Scientist: Which surface of the target does this nanobody cover? The target is the sulfur carrier protein ThiS, from the Bacteroidota/Chlorobiota group, and these are the sequences.

Target: MKVRVNSEKYELNDGDRVIALLKRLDLEGKKGFAVAVNAEVVPRSRWSDFLLHEEDEIIIISAAQGG

Starting nanobody: QVQLVESGGGLVQAGDSLRLSCAASGRTSLIKAVAWFRQAPGKEREFVAAIRWKSGSTYYADSVRGRFTISKDNAKNTVNLRMNSLKSEDTAIYYCAASVVFIIGPLDDENDYFYWGQGTQVTVSS

Co-folded model of the target and the binder:
Amino acid sequence: MKVRVNSEKYELNDGDRVIALLKRLDLEGKKGFAVAVNAEVVPRSRWSDFLLHEEDEIIIISAAQGG
Amino acid sequence: QVQLVESGGGLVQAGDSLRLSCAASGRTSLIKAVAWFRQAPGKEREFVAAIRWKSGSTYYADSVRGRFTISKDNAKNTVNLRMNSLKSEDTAIYYCAASVVFIIGPLDDENDYFYWGQGTQVTVSS
Repeated sequence: MKVRVNSEKYELNDGDRVIALLKRLDLEGKKGFAVAVNAEVVPRSRWSDFLLHEEDEIIIISAAQGG
Repeated sequence: QVQLVESGGGLVQAGDSLRLSCAASGRTSLIKAVAWFRQAPGKEREFVAAIRWKSGSTYYADSVRGRFTISKDNAKNTVNLRMNSLKSEDTAIYYCAASVVFIIGPLDDENDYFYWGQGTQVTVSS
């Protein structure tokens, strides 16, 4: 299936969840960022079970503490 | 994933110029920002310069502002650091780093960069 990650086309396997994307981006286990799918924030507790679908728009953004 | 390889380091005299290059490969369309950091012996790694990939906005540490210029070459997927008026204090290993997430605010936090090159040594003799 094809999705968009920060406005760029990205190909995933059918049935992939948010955690699968984060593993491919080497972001699994990293802190300091947030994930939204179709303009809705997906909390870290949902990353392993949140299904992604064709044409989903995924935004990954740093959650800076200020500074 | 993204791989970065720095080049262009070397030994120069104070007052000289050098140009460092950072060649990006892999899924480079995902890059949102590229930065240079440096680490001198016995010091912590510090921010040097950064560029936002899409807008081209640039950021510089105060210690290099006016002497260093960061730029990108979209055709070659490279980011360059032109270093003019080099000083002995600029001696360090220079690292190229990239982020694939959107960064809110300043680009000078190394924890926002997830891909790092091996580093290239710059030595400025007086």

Colleague: Its CDR3 loop lies along the target's I59 to S62 strand and reaches the patch from L25 to K30, while CDR1 meets target N6 and Y10. Numbering is sequential along each chain, without an antibody scheme. All structures and binding effects here are computed, and none is measured.

Scientist: What does V101L in CDR3 do?

Colleague: It is predicted to improve binding, and becomes the reference, the design that further steps build on and are compared with. Valine rests against target I60, I61 and S62. Leucine gives up I61 but reaches L27 and F33, so its extra length probably suits that hydrophobic patch. Binder D112 also gains a hydrogen bond to target S62, while binder F102 loses one.

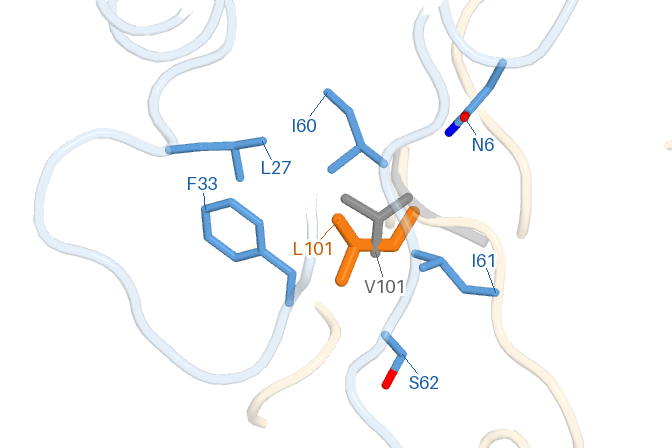
V101L among target L27, F33, I60 and S62, with the old side chain gray, the new one orange and target residues blue. Each close-up shows one of several predicted models, with close polar atoms joined by dashes; the discussion ignores those that don't recur across predictions.

Scientist: And S29R in CDR1?

Colleague: The prediction is essentially level, so serine stays. Both residues only graze target E8, and the added positive charge finds no salt bridge.

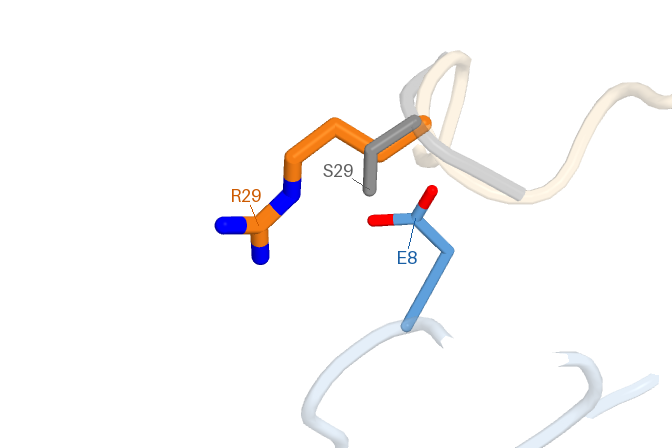
S29R near target E8.

Scientist: How about K32Q, also in CDR1?

Colleague: It comes out ahead in the prediction and is kept. In the reference, lysine hydrogen-bonds to the backbone of target N6 and forms a salt bridge with E8. Glutamine simply rests against N6, and binder L101 loses touch with target I60. However, K54 in CDR2 now pairs with E8, which may offset the losses.

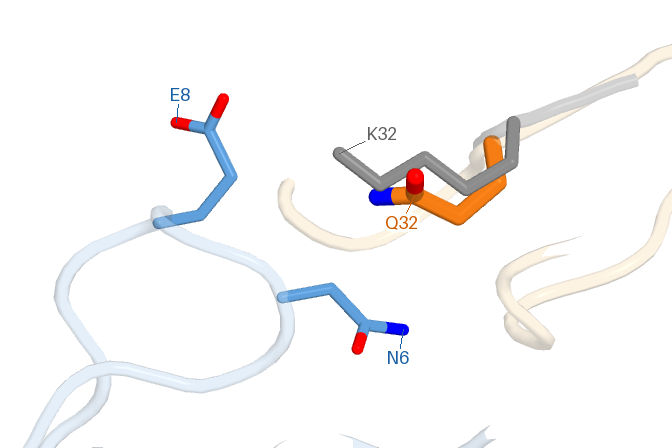
K32Q with target N6 and E8.

Scientist: What if L101M and F102Y go in together?

Colleague: They are predicted to diminish binding sharply. Methionine picks up target I60 but loses L27. Tyrosine keeps the backbone hydrogen bonds to target I60 and S62 and adds contacts with N6 and I59. Elsewhere, binder D112 and Y115 lose hydrogen bonds to target S62 and D26. Those losses may matter, but neither replacement can be singled out.

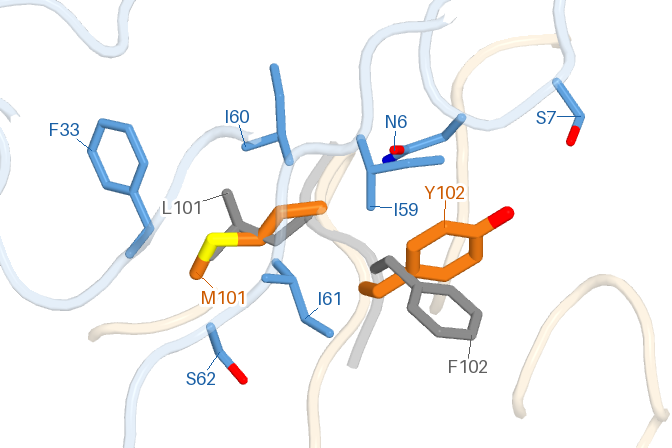
L101M and F102Y with target N6, F33 and I59 to S62.

Scientist: Next, L30I with V100T?

Colleague: That pair falls far behind in the prediction, and the nanobody has no reliable placement. In the reference, binder L30 touches target V5, E8, Y10 and L25, while V100 touches L27 and hydrogen-bonds to N6 through its backbone. Altered branching at 30 or a polar hydroxyl at 100 could disturb this packing.

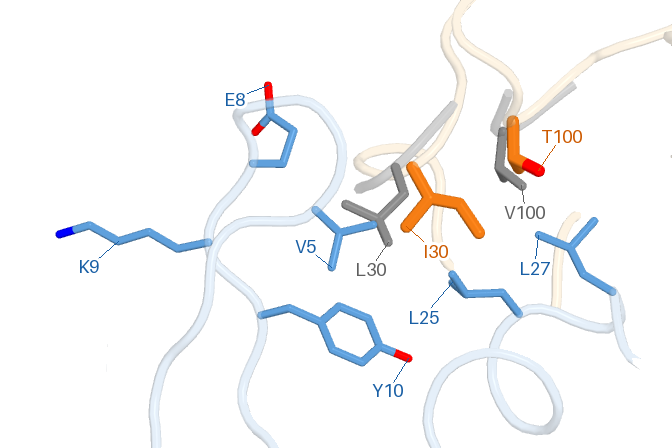
L30I and V100T near target V5, E8, Y10, L25 and L27.

Scientist: And L30I with L101V?

Colleague: This is predicted to impair binding severely. Isoleucine retains only target Y10 from leucine's contacts. Valine still reaches L27 and F33 and adds I60 and I61, but binder D112 loses its bond to S62. The shrunken contact at 30 is a plausible cause, though this step also undoes the earlier V101L gain.

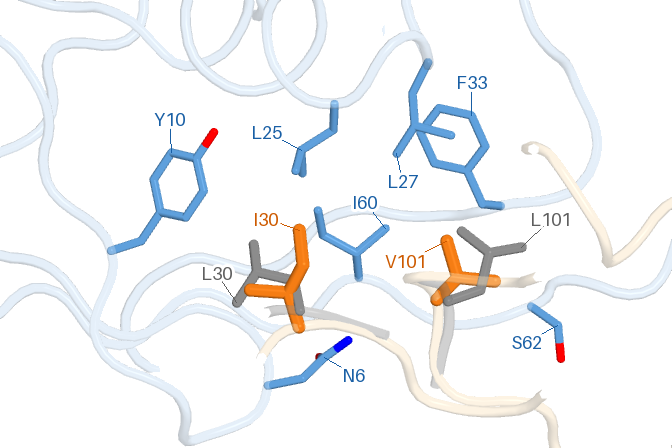
L30I and L101V with target Y10, L25, L27 and F33.

Scientist: What happens with S29P?

Colleague: Proline is predicted to boost binding and joins the reference. Like serine, it only brushes target E8, so the contacts don't explain the gain.

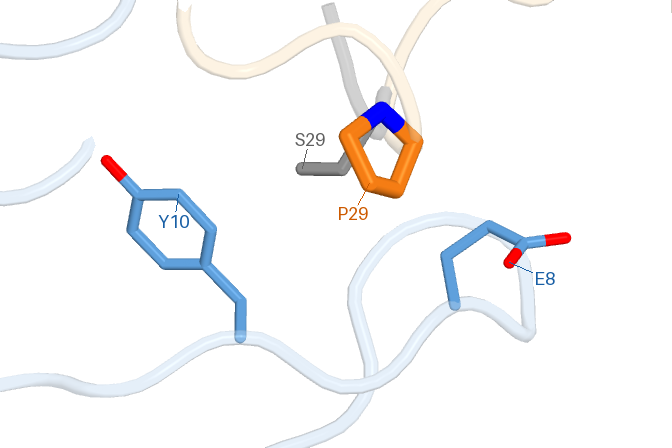
S29P near target E8 and Y10.

Scientist: How does I104F in CDR3 fare?

Colleague: It comes out behind in the prediction. Both side chains lie against target I61, so the larger ring finds no new partner and may fit less comfortably.

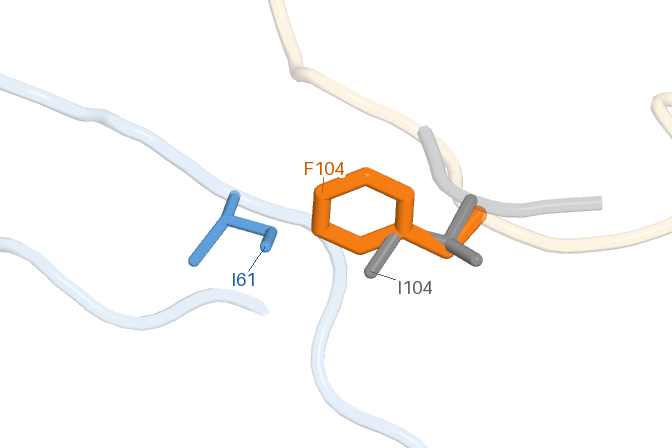
I104F beside target I61.

Scientist: What about L101D with F114I?

Colleague: Together they are predicted to diminish binding greatly, and no dependable complex emerges. Binder L101 normally meets target L27, F33 and S62, and F114 covers target L27 and K30. Burying a charge among hydrophobic groups is probably costly, though losing the ring may contribute.

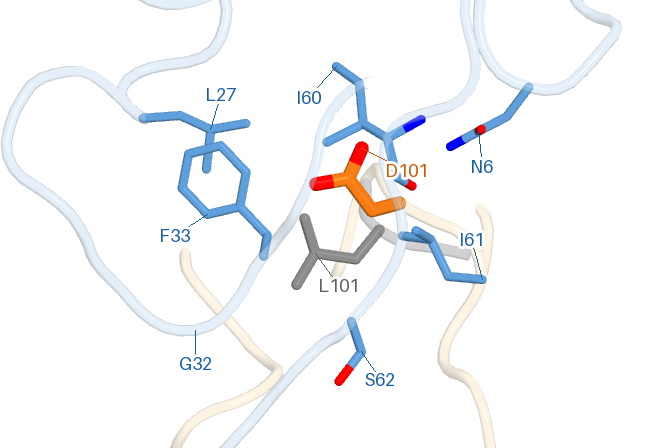
L101D, laid onto the earlier design's pose, near target L27, F33 and S62.

Scientist: And L101M with I103N?

Colleague: The prediction puts them far behind, with the binding position uncertain. Binder I103 hardly meets target S62, whereas L101 sits against the hydrophobic patch. That casts suspicion on methionine, but asparagine could also unsettle the loop.

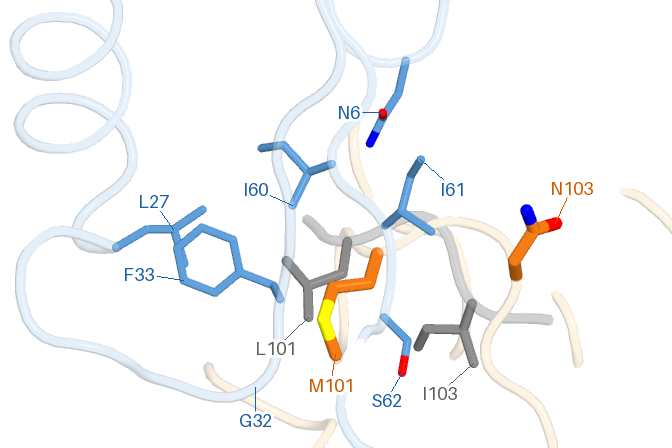
L101M and I103N near target L27, F33 and S62.

Scientist: What does V100W do?

Colleague: It is predicted to impair binding heavily, leaving no convincing pose. Valine now nestles against target L25 while its backbone bonds to N6. Tryptophan is probably too bulky for that space.

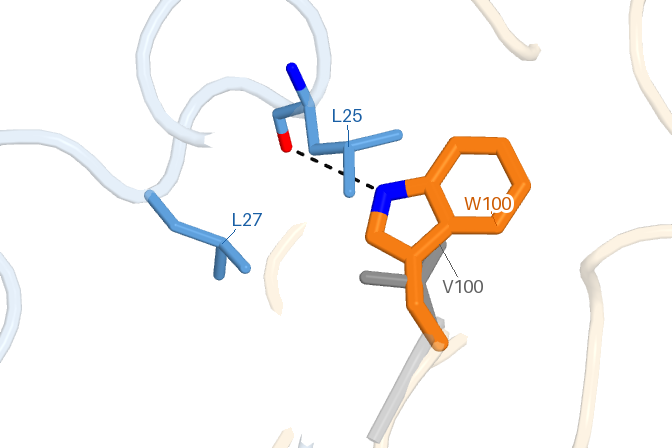
V100W near target L25 and L27.

Scientist: Suppose L101M is paired with F102E?

Colleague: That comes out far behind in the prediction, without a settled placement. Binder F102 lies against target I61 and pairs its backbone with I60 and S62. Glutamate would bring charge to this hydrophobic strand, but the simultaneous loss of L101 leaves the cause open.

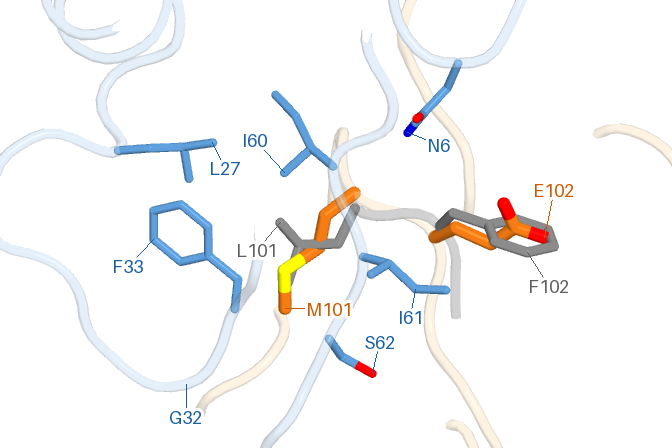
L101M and F102E near target F33, I60, I61 and S62.

Scientist: Back in CDR1, what about R27K with P29L?

Colleague: These are predicted to diminish binding. Binder R27 leans on target Y10, whereas lysine holds no lasting contact. Leucine, like proline, just skims E8. Arginine's flat end may suit the tyrosine ring better, although the two effects aren't separated.

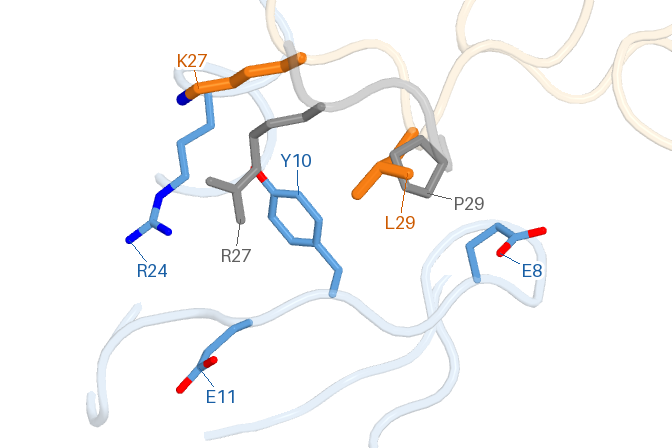
R27K and P29L near target E8 and Y10.

Scientist: And D109N in CDR3?

Colleague: Predicted binding is about unchanged, so aspartate stays. It has only marginal contact with target A64, and asparagine has no persistent partner, suggesting this charge matters little.

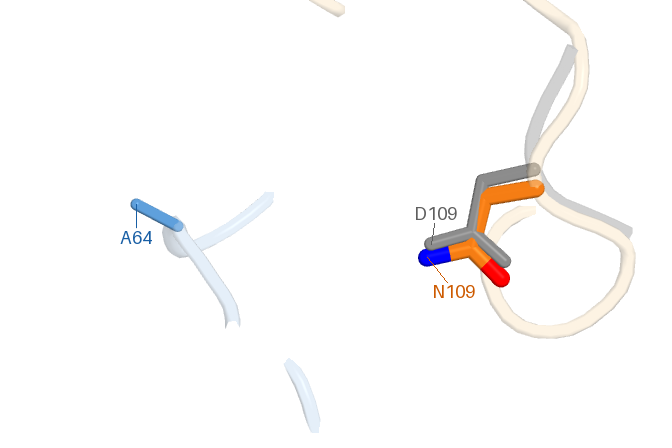
D109N near target A64.

Scientist: How do F102L and F114H fare together?

Colleague: They are predicted to improve binding, and both enter the reference. Leucine preserves the backbone bonds to target I60 and S62 and the contact with I61, so an aromatic ring appears unnecessary there. Histidine covers target L27 and K30 as phenylalanine does. With the same partners throughout, the gain is unexplained and can't be assigned to either replacement.

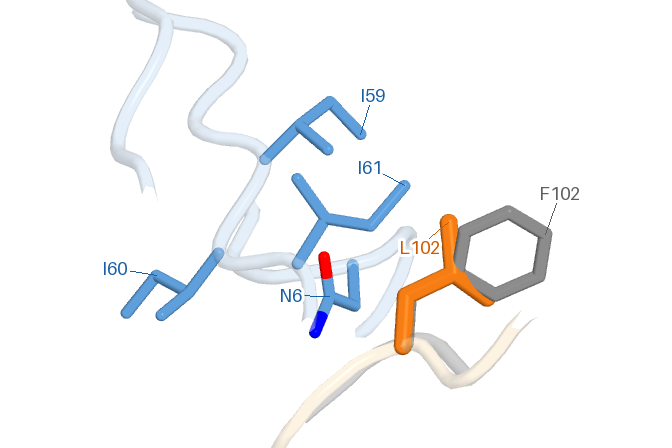
F102L with target N6, I59, I60 and I61.

Scientist: What about L101N alone?

Colleague: Binding is predicted to diminish drastically, and the pose becomes unreliable. Asparagine is close to leucine in size but polar, which suggests that target L27 and F33 need a hydrophobic partner here.

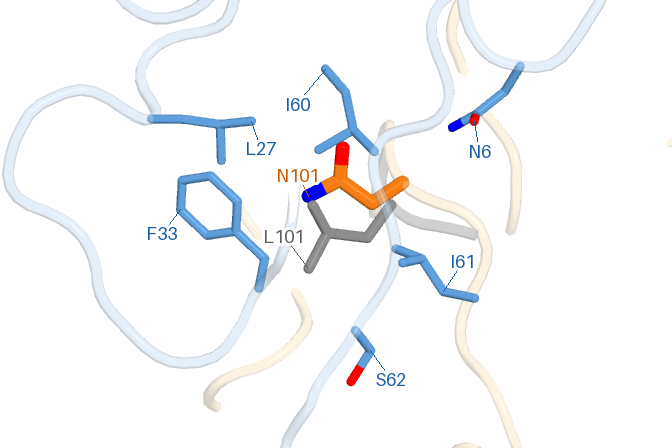
L101N, laid onto the earlier design's pose, near target L27, F33 and S62.

Scientist: And P29A?

Colleague: It comes out roughly even in the prediction, and proline is retained. Alanine has the same glancing contact with target E8. Since it does about as well, proline's rigid ring is unlikely to be the whole reason for the earlier gain.

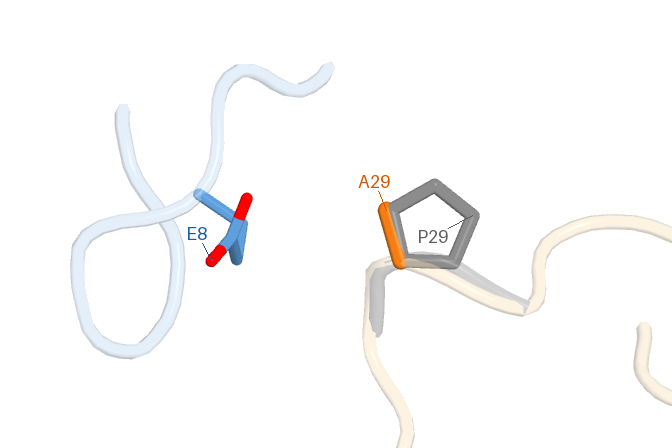
P29A near target E8.

Scientist: What follows from P29L with D112E?

Colleague: The pair is predicted to impair binding. Leucine again only grazes target E8. Glutamate keeps aspartate's hydrogen bond to target S62 and adds contact there, but binder V100 loses touch with target L25. The longer side chain might shift CDR3, though P29L appears in both pairs with this milder setback and could be responsible.

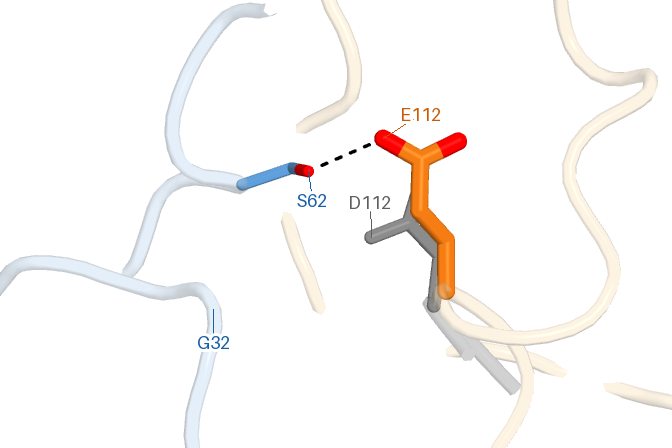
D112E with target G32 and S62.

Scientist: And L102E with D112A?

Colleague: They land far behind in the prediction, with no trustworthy pose. Glutamate replaces a hydrophobic partner of target I61, and alanine cannot make aspartate's side-chain hydrogen bond to S62. Either could be responsible.

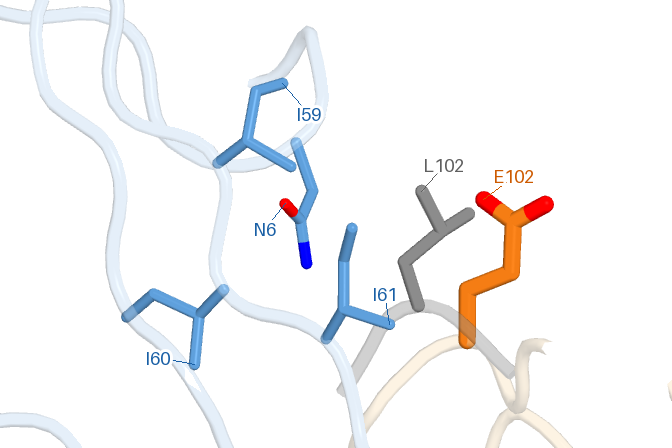
L102E near target N6, I59, I60 and I61.

Scientist: Which design is best overall, then?

Colleague: The reference carrying S29P, K32Q, V101L, F102L and F114H. It comes out far ahead of the start in the prediction, with a confidently modelled interface.

Final nanobody: QVQLVESGGGLVQAGDSLRLSCAASGRTPLIQAVAWFRQAPGKEREFVAAIRWKSGSTYYADSVRGRFTISKDNAKNTVNLRMNSLKSEDTAIYYCAASVLLIIGPLDDENDYHYWGQGTQVTVSS

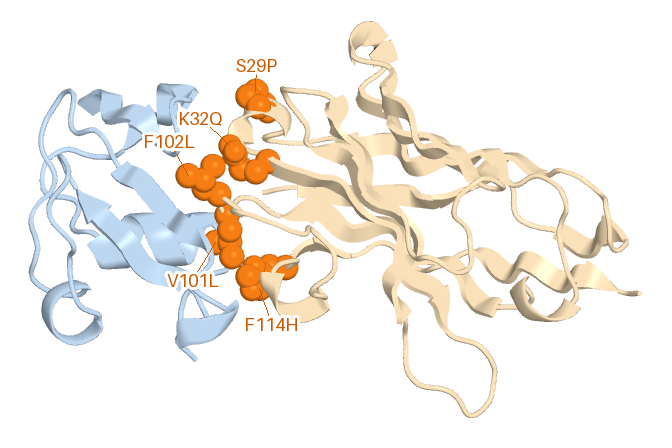
The final complex, with the target pale blue, the binder pale orange and the side chains that differ from the start as orange spheres.

Scientist: So what does this target want from a binder?

Colleague: The predictions favor a hydrophobic CDR3 core held by backbone hydrogen bonds. That means a compact valine at binder 100 beside target L25 and N6, leucine at 101 against L27 and F33, and a hydrophobic residue such as leucine at 102, paired with the I60 to S62 strand.

Around that core, the favored design has binder D112 bonding to target S62, H114 covering L27 and K30, and Y115 bonding to L25 and D26. Binder R27 and L30 meet target Y10, and with glutamine at 32, K54 pairs with target E8. Proline or alanine suits binder 29.

The clearest things to avoid are tryptophan at 100, polar asparagine at 101 and phenylalanine at 104. Negative charge at 101 or 102, methionine at 101 and isoleucine at 30 also look unfavorable, though that evidence comes only from paired replacements.